Recognition of a MIP18 family-like domain by a helical minibinder

A surface made of proline, glycine and leucine offers a binder few charged handles. That was the problem posed by this site on a MIP18 family-like domain-containing protein from the Patescibacteria group. Its loops and helices presented nonpolar patches to be covered, interspersed with backbone groups, threonines, histidines and a glutamate, all costly to bury without a polar partner. Variants of a 94-residue minibinder were compared at this site, each against the best design up to that point, called the reference. The structures and binding effects described here may be plausible, but all were computed and none measured.

Target sequence: MEKKHTLMTKEKVMELLHEILDPELHVSIVDLGLIYDVSISPTQTPEGLRDHIHILMTLTTPGCPLAAMFDRMVKDAFKDIPEIDSDRDITIELTFDPPWIIDMMNPETRAHLGL

Starting binder sequence: SKERVRSIARRYADRMRSQLALYRAFMREARPEERAEHYRFFRARLEFLYRLGLQALGKLGAEAGEEELARRLMRELRRTRERLAREMARIERQ

Predicted structure:
């Protein structure tokens, strides 16, 4: 029982994130190299222990206007996962250290963009 | 081939135009204190896409032996950037 409530893995999280397209380049945010880290840890809540998903990511252009849009897009990727309350269980942290660079793209994606 | 070089130019121009559309949407709902930040952000995204487009045109033009075509398309992309930048500035002043 206790082990079954913990069904999220880094692999599953990355699969869900892979479906999100960057609105600027129209390429998966995973293939762009925007996801720096995913960690899953237990968190105490009034209902007991729940898994918390922390996503460390960046943007190709630093700035606040898209932060809320990506926050929504990421949380929406989990909408069909009944064990996850995306507003409570998911934290998106934006960082620009290190800043994103073209070399972070997967090579096939870079070739597709002519880069 | 000439078609690959033209295609990449068209795609980057379309991406740049999409930034103006998104900028308009953000500015319609922006609070007064947010307008300058939105302008700086979307202006930076426009410049970023323009620079990527130049890099792609340079690389593909050289690979295809179409350097003159690529240079012409770079000038067209620059003119597109200039038009879009002017519109972003006009909207910011409203």
């Amino acid at each position: 029982m206790e082990k079954k409530h913990t069904l999220m893995t880094k692999e599953k999280v990355m699969e869900l994130l892979h479906e999100i397209l960057d609105p600027e380049l129209h390429v998966s945010i995973v293939d762009l190299g925007l996801i720096y880290d995913v960690s899953i840890s237990p968190t105490q809540t009034p209902e007991g222990l729940r898994d918390h998903i922390h996503i460390l990511m960046t943007l190709t252009t630093p700035g606040c206007p898209l932060a809320a849009m990506f926050d929504r897009m990421v949380k929406d990727a989990f909408k069909d996962i009944p064990e996850i309350d995306s507003d409570r269980d998911i934290t998106i942290e934006l960082t620009f250290d290190p800043p994103w660079i073209i070399d972070m793209m997967n090579p096939e994606t870079r070739a597709h963009l002519g880069l | 081939s000439k078609e690959r070089v033209r295609s990449i130019a068209r795609r980057y121009a379309d991406r740049m135009r999409s930034q103006l559309a998104l900028y308009r949407a953000f500015m319609r709902e922006a609070r007064p204190e947010e307008r300058a930040e939105h302008y700086r952000f979307f202006r930076a995204r426009l410049e970023f896409l323009y620079r990527l487009g130049l890099q792609a045109l340079g690389k593909l033009g050289a690979e295809a032996g179409e350097e003159e075509l690529a240079r012409r398309l770079m000038r067209e992309l620059r003119r597109t950037r200039e038009r879009l930048a002017r519109e972003m500035a006009r909207i910011e002043r409203q």

The starting binder met the target with two helices. On helix 1, Arg11 and Tyr12 formed hydrogen bonds to the backbone of target His112 and Leu113, respectively, while Phe26 lay against target Pro65 and Leu66. On helix 2, Phe41 covered the target loop around Pro62, Arg45 made a salt bridge with target Glu24, and Lys59 reached target Leu115.

Round 1 introduced H38Y+L60V, both on helix 2, and the variant ranked higher than the start. Binder Tyr38 rested on target Pro65, as the histidine had, and Val60 only grazed target Gly114, like the leucine before it. Tyrosine rings are good partners for proline, so a better stack was conceivable, but the contacts were unchanged and singled out neither edit. Both were carried forward in the new reference.

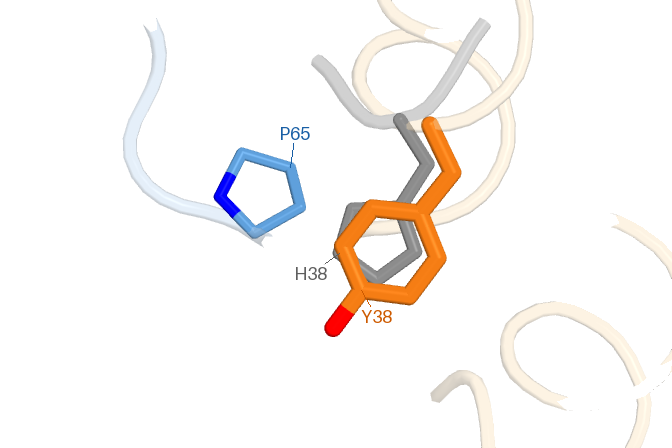
H38Y beside target Pro65, with the old side chain in gray, the new one in orange and the target in blue. Dashes in these pictures mark polar contacts in a single prediction; a bond that most other predictions lack is treated as absent in the text.

In round 2, L22S+L49F came out far behind in the prediction and was dropped. On binder helix 1, Leu22 had touched target Pro23 and Met69, whereas the small, polar serine found no steady partner. On helix 2, Phe49 kept the leucine's contacts with target Glu24 and Leu25. Binder Arg15 and Gln19 also lost their hydrogen bonds to the backbone of that target loop. Lost nonpolar cover, crowding by the larger ring, or both could have been responsible.

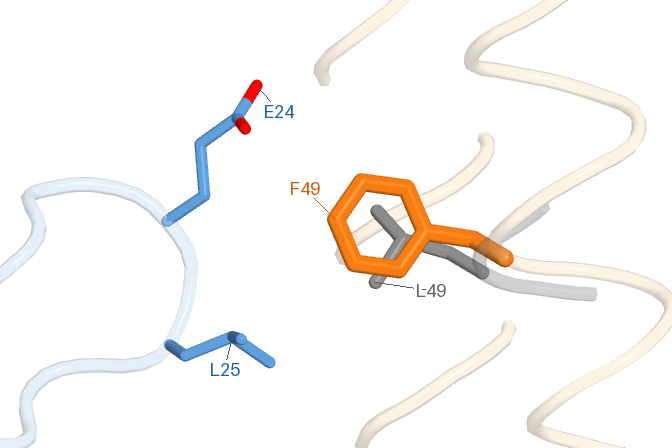
L49F with target Glu24 and Leu25.

Y12L+R45H, in round 3, ranked far lower, leaving the reference in place. Binder Tyr12 had bonded to the backbone of target Leu113, and binder Arg45 had paired with target Glu24 while lying against Thr61. The variant could not be placed on the target with confidence, so its contacts were unknown. Leucine has no hydroxyl, and histidine is shorter than arginine and mostly uncharged, which suggested that two polar anchors had been removed at once.

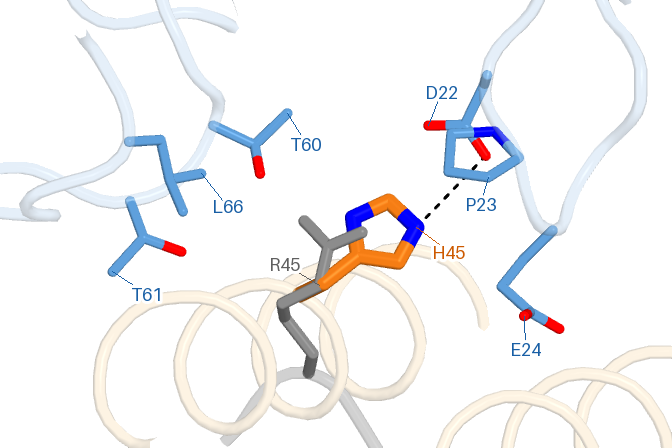
R45H with target Asp22, Pro23, Glu24, Thr60, Thr61 and Leu66.

Round 4 brought S18D+F41H, which came out ahead in the prediction and became the reference. On helix 1, Ser18 had scarcely reached target His26, but Asp18 formed a hydrogen bond with it, as did binder Arg15, which gave up its bond to the backbone of target Leu25. On helix 2, His41 retained the phenylalanine's packing against target Thr61, Gly63 and Pro65 and added a hydrogen bond to the Pro62 backbone. A carboxylate can accept a hydrogen bond from histidine, and an imidazole can lie flat on a loop while donating to a carbonyl, so either edit might have helped.

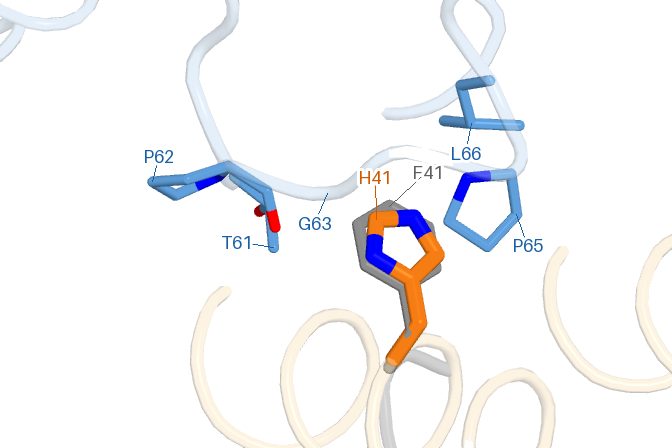
F41H with target Thr61, Pro62, Gly63, Pro65 and Leu66.

With Y12H+E37R in round 5, the design ranked far lower and was set aside. Binder Glu37, on helix 2, had only brushed target Cys64 and Pro65, while Tyr12 had held the backbone of target Leu113. No reliable arrangement of the new complex emerged. Histidine may have been too short to reproduce the tyrosine's bond, a reading consistent with round 3, although the charge reversal at position 37 could also have mattered.

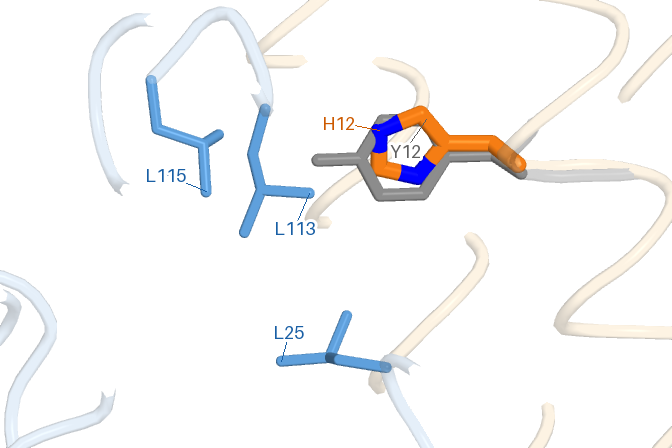
Y12H, with the variant laid onto the earlier design's pose, beside target Leu25, Leu113 and Leu115.

The single edit of round 6, F26R, fell far behind in the prediction and was not kept. Binder Phe26 had covered target Pro65 and Leu66, and with arginine there the binder's placement became uncertain. Those target side chains offer nothing to balance a buried charge, which probably made arginine a poor substitute for the ring.

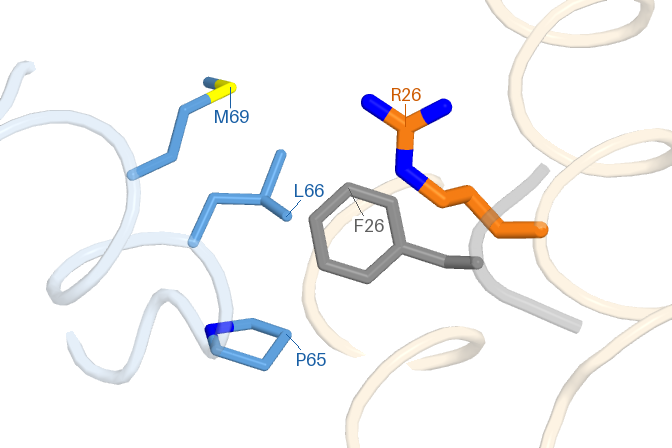
F26R with target Pro65, Leu66 and Met69.

In round 7, F42I ranked lower, and the reference stood. Phe42 on binder helix 2 had made only glancing contact with target Leu66, and isoleucine made none that persisted. Changes also appeared on helix 1, where Gln19 lost its contacts with target Pro23 and Glu24, and Phe26 parted from target Leu66. The ring at position 42 may therefore have served as a brace for residues that touched the target more directly.

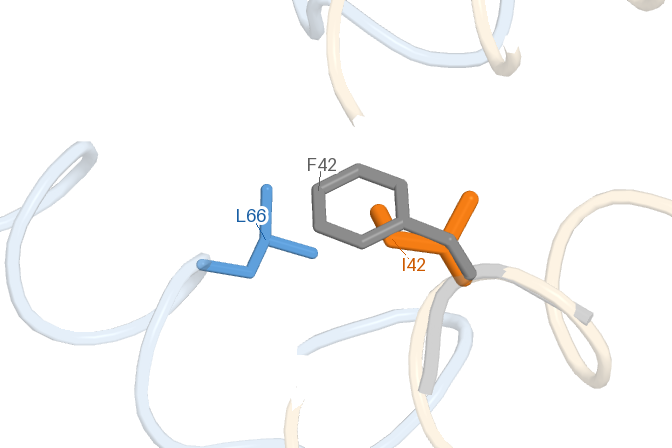
F42I with target Leu66.

Round 8 combined R45V+F48M on helix 2; the pair came out behind in the prediction and was discarded. Arg45 had stretched across target Glu24, Thr61 and Leu66, but valine reached only Glu24. Phe48 had met target Glu24, Thr60 and Trp100, of which methionine kept only Thr60. Binder His41 also lost its bond to the target Pro62 backbone. Reduced reach, the missing positive charge and the lost aromatic contact with tryptophan were all plausible causes that this round could not separate.

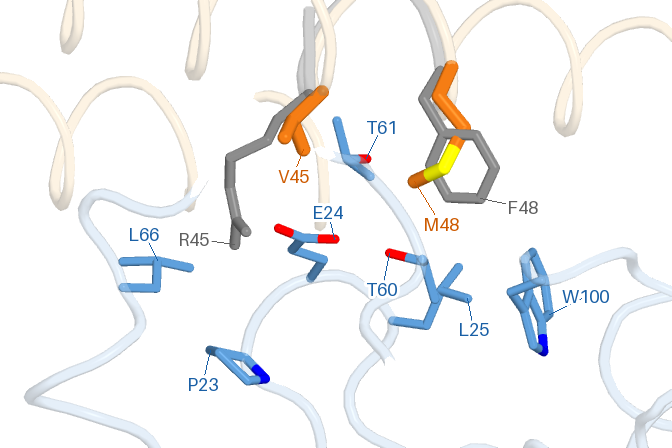
R45V+F48M with target Pro23, Glu24, Leu25, Thr60, Thr61, Leu66 and Trp100.

F26L, in round 9, ranked far lower, so phenylalanine stayed. Binder Leu26 no longer reached target Pro65 and only skimmed Leu66, although binder Leu22 now packed against the latter. Read alongside F26R, this suggested that nonpolar character alone was insufficient, and that the patch favored the breadth and flat face of an aromatic ring.

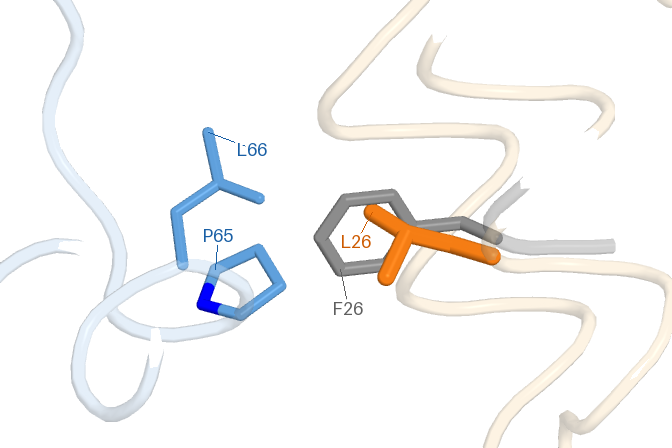
F26L with target Pro65 and Leu66.

The prediction put F48I+L49V far behind in round 10, and neither edit was retained. Binder Ile48 touched target Trp100 and Met105, where the phenylalanine had touched Glu24, Thr60 and Trp100. Binder Val49 barely reached target Leu25, where the leucine had packed against both Glu24 and Leu25. The binder as a whole also sat differently. Both replacements are smaller and branch close to the backbone, so they may have filled the space poorly and suited the helix less well.

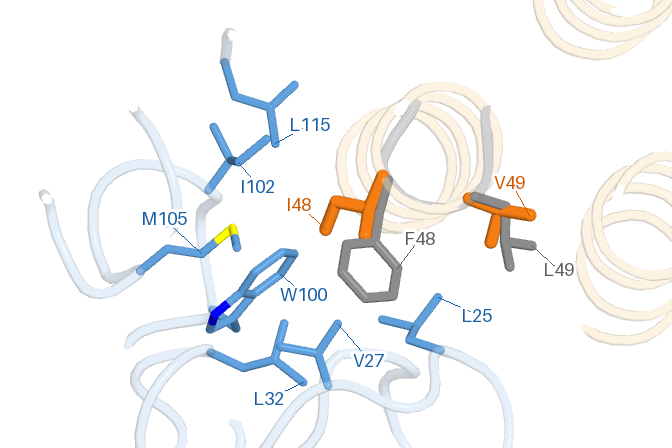
F48I+L49V, with the old binder laid onto the new pose, among target Leu25, Val27, Leu32, Trp100, Ile102, Met105 and Leu115.

Round 11 made the edit Q55W on helix 2, which ranked far lower and was dropped. Tryptophan lay against target Leu115 just as glutamine had, but contacts vanished elsewhere: binder Arg4 released the backbone of target His112, Gln19 left target Glu24, and Val60 left target Gly114. Such scattered losses suggested that accommodating the bulky indole disturbed the wider fit.

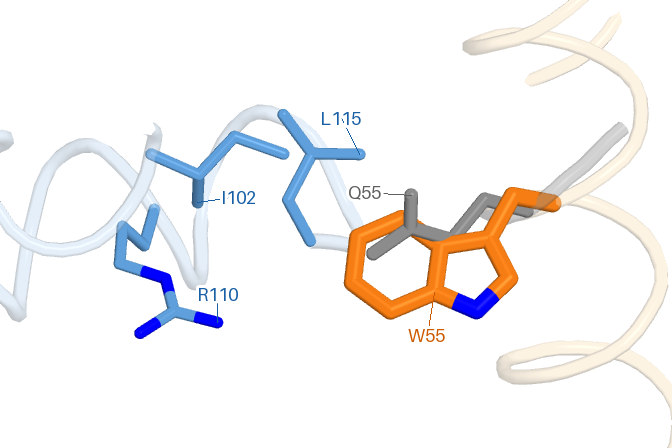
Q55W with target Ile102, Arg110 and Leu115.

In round 12, R11L came out ahead in the prediction and entered the reference. Arg11 on binder helix 1 had hydrogen-bonded to target His112 and packed against both His112 and Leu113. Leucine kept only the contact with Leu113, so no new interaction explained the gain. Possibly a compact nonpolar side chain covered the target leucine more cheaply than arginine, which must shed water and lose flexibility to lie at an interface.

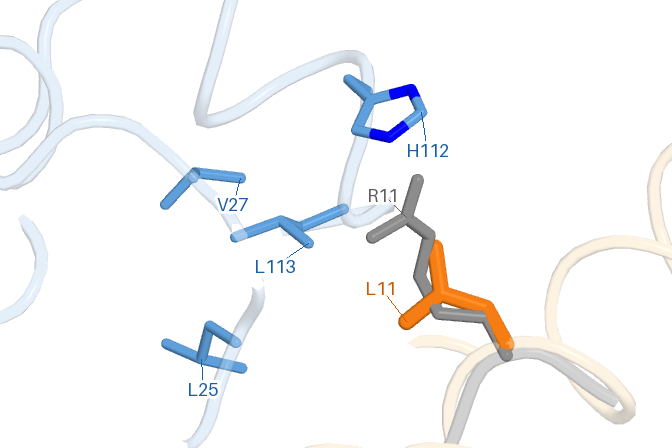
R11L with target Leu25, Val27, His112 and Leu113.

Q55Y followed in round 13 and ranked lower, so glutamine remained. The new tyrosine still touched target Leu115, and binder Tyr12 gained packing against target Leu113, but binder Leu52 lost target Ile102. As with tryptophan, a large ring here appeared to unsettle other contacts, and the smaller of the two rings carried the smaller penalty.

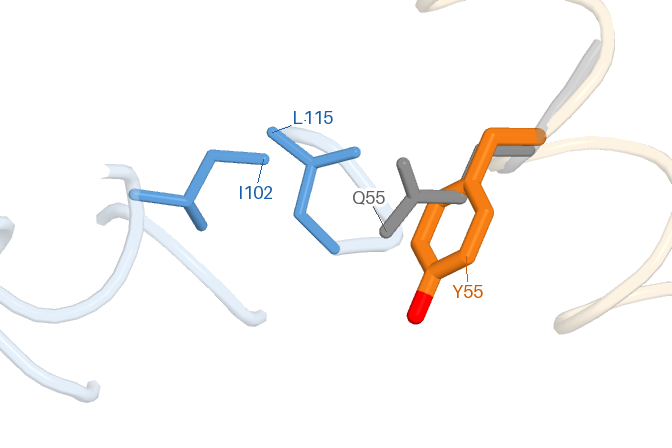
Q55Y with target Ile102 and Leu115.

Round 14 paired R4I+D18H on helix 1, and this variant came out behind in the prediction and was not adopted. Arg4 had bonded to the backbone of target Ala111, whereas isoleucine had no lasting contact. Binder His18 lost the aspartate's bond to target His26 and merely grazed Pro23. Each edit thus removed a polar link, and either loss might have accounted for the result.

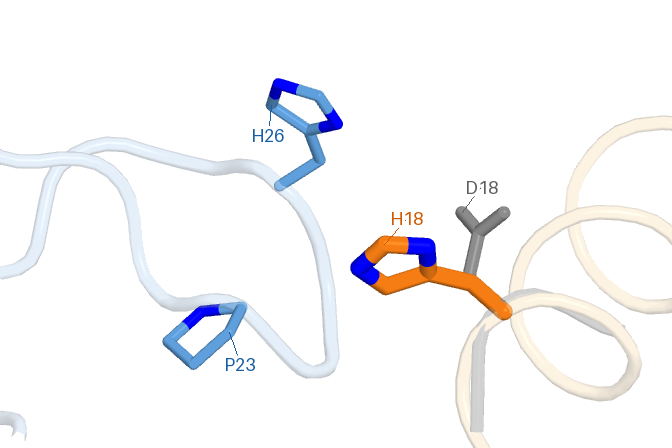
D18H with target Pro23 and His26.

In round 15, Q55S ranked about level with the reference, which was kept. Serine hardly touched target Leu115, against which the glutamine had packed. That contact evidently contributed little, and the three substitutions together implied that binder position 55 tolerated a smaller side chain much more readily than a bulky aromatic one.

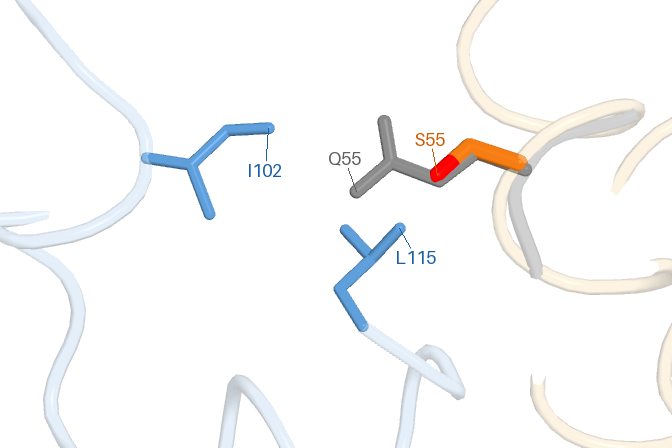
Q55S with target Ile102 and Leu115.

V60N, in round 16, came out roughly even in the prediction and was not carried forward. On binder helix 2, asparagine replaced the valine's packing against target Gly114 with a hydrogen bond to its backbone. The new bond may only have repaid the cost of taking both partners out of water.

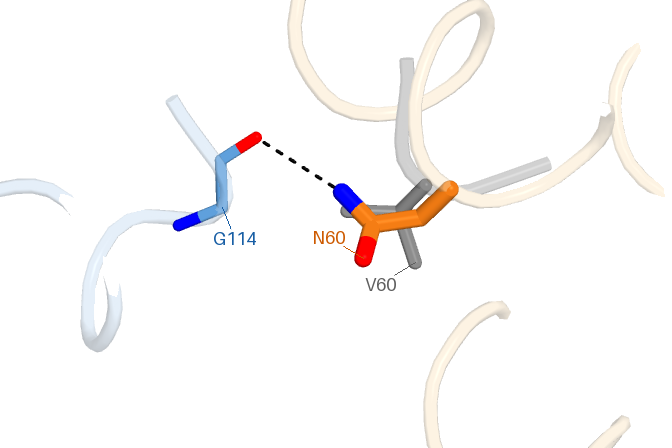
V60N with target Gly114.

Round 17 tested Q19Y+A56V, which ranked lower and left the reference unchanged. On helix 1, Tyr19 kept the glutamine's packing against target Glu24 and added a hydrogen bond. On helix 2, Val56 extended the alanine's contact with target Gly114 to Leu115. However, binder Asp18 and His41 lost their bonds to target His26 and Pro62, and Arg45 lost target Leu66. One or both larger side chains seemed to gain local contacts at the expense of the fit elsewhere.

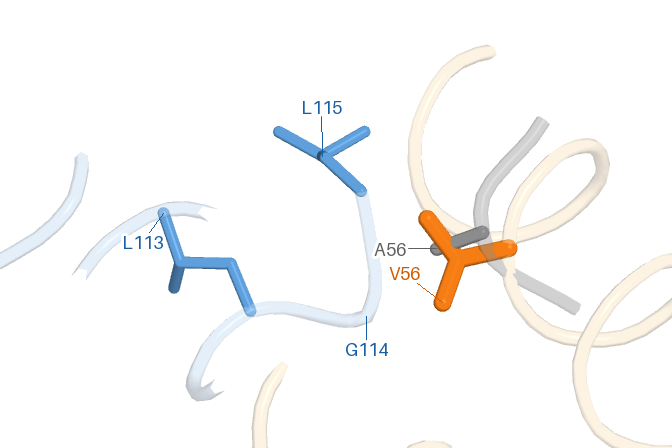
A56V with target Leu113, Gly114 and Leu115.

The best design overall was the reference established in round 12, carrying R11L+S18D+H38Y+F41H+L60V. It ranked far higher than the start, and its interface was predicted with confidence.

Final binder sequence: SKERVRSIARLYADRMRDQLALYRAFMREARPEERAEYYRHFRARLEFLYRLGLQALGKVGAEAGEEELARRLMRELRRTRERLAREMARIERQ

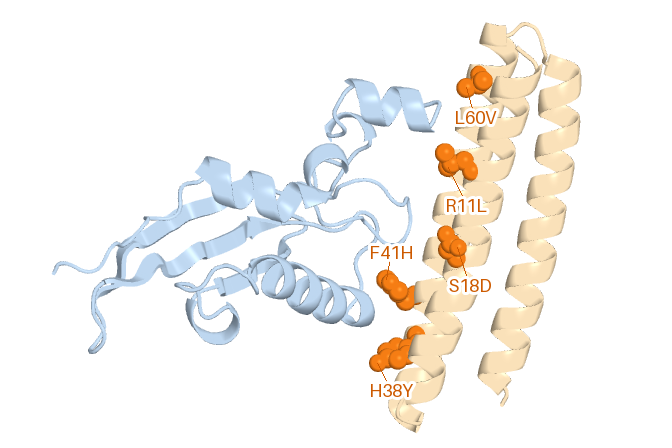
The whole final complex, with the target in pale blue, the binder in pale orange and the side chains that differ from the start as orange spheres.

The predictions favored flat rings around target Pro65. The clearest case was binder Phe26, which neither leucine nor arginine could replace. Tyr38 and His41 shared that patch, though each arrived with another edit, and Phe42 appeared to give support. Other nonpolar surfaces were best covered by binder Leu11 on target Leu113 and, judging from paired edits only, by Leu22 on target Met69, Phe48 on target Trp100 and Leu49 on target Leu25.

The favored polar links, also inferred from paired edits, joined binder Arg45 to target Glu24, Asp18 to target His26, and Tyr12, His41 and perhaps Arg4 to the target backbone. Binder position 55 accepted glutamine or serine, and position 60 valine or asparagine. The predictions disfavored large rings at position 55, the loss of rings at positions 26 and 42, and variants that shortened the central side chains of helix 2 or gained new contacts while displacing established hydrogen bonds.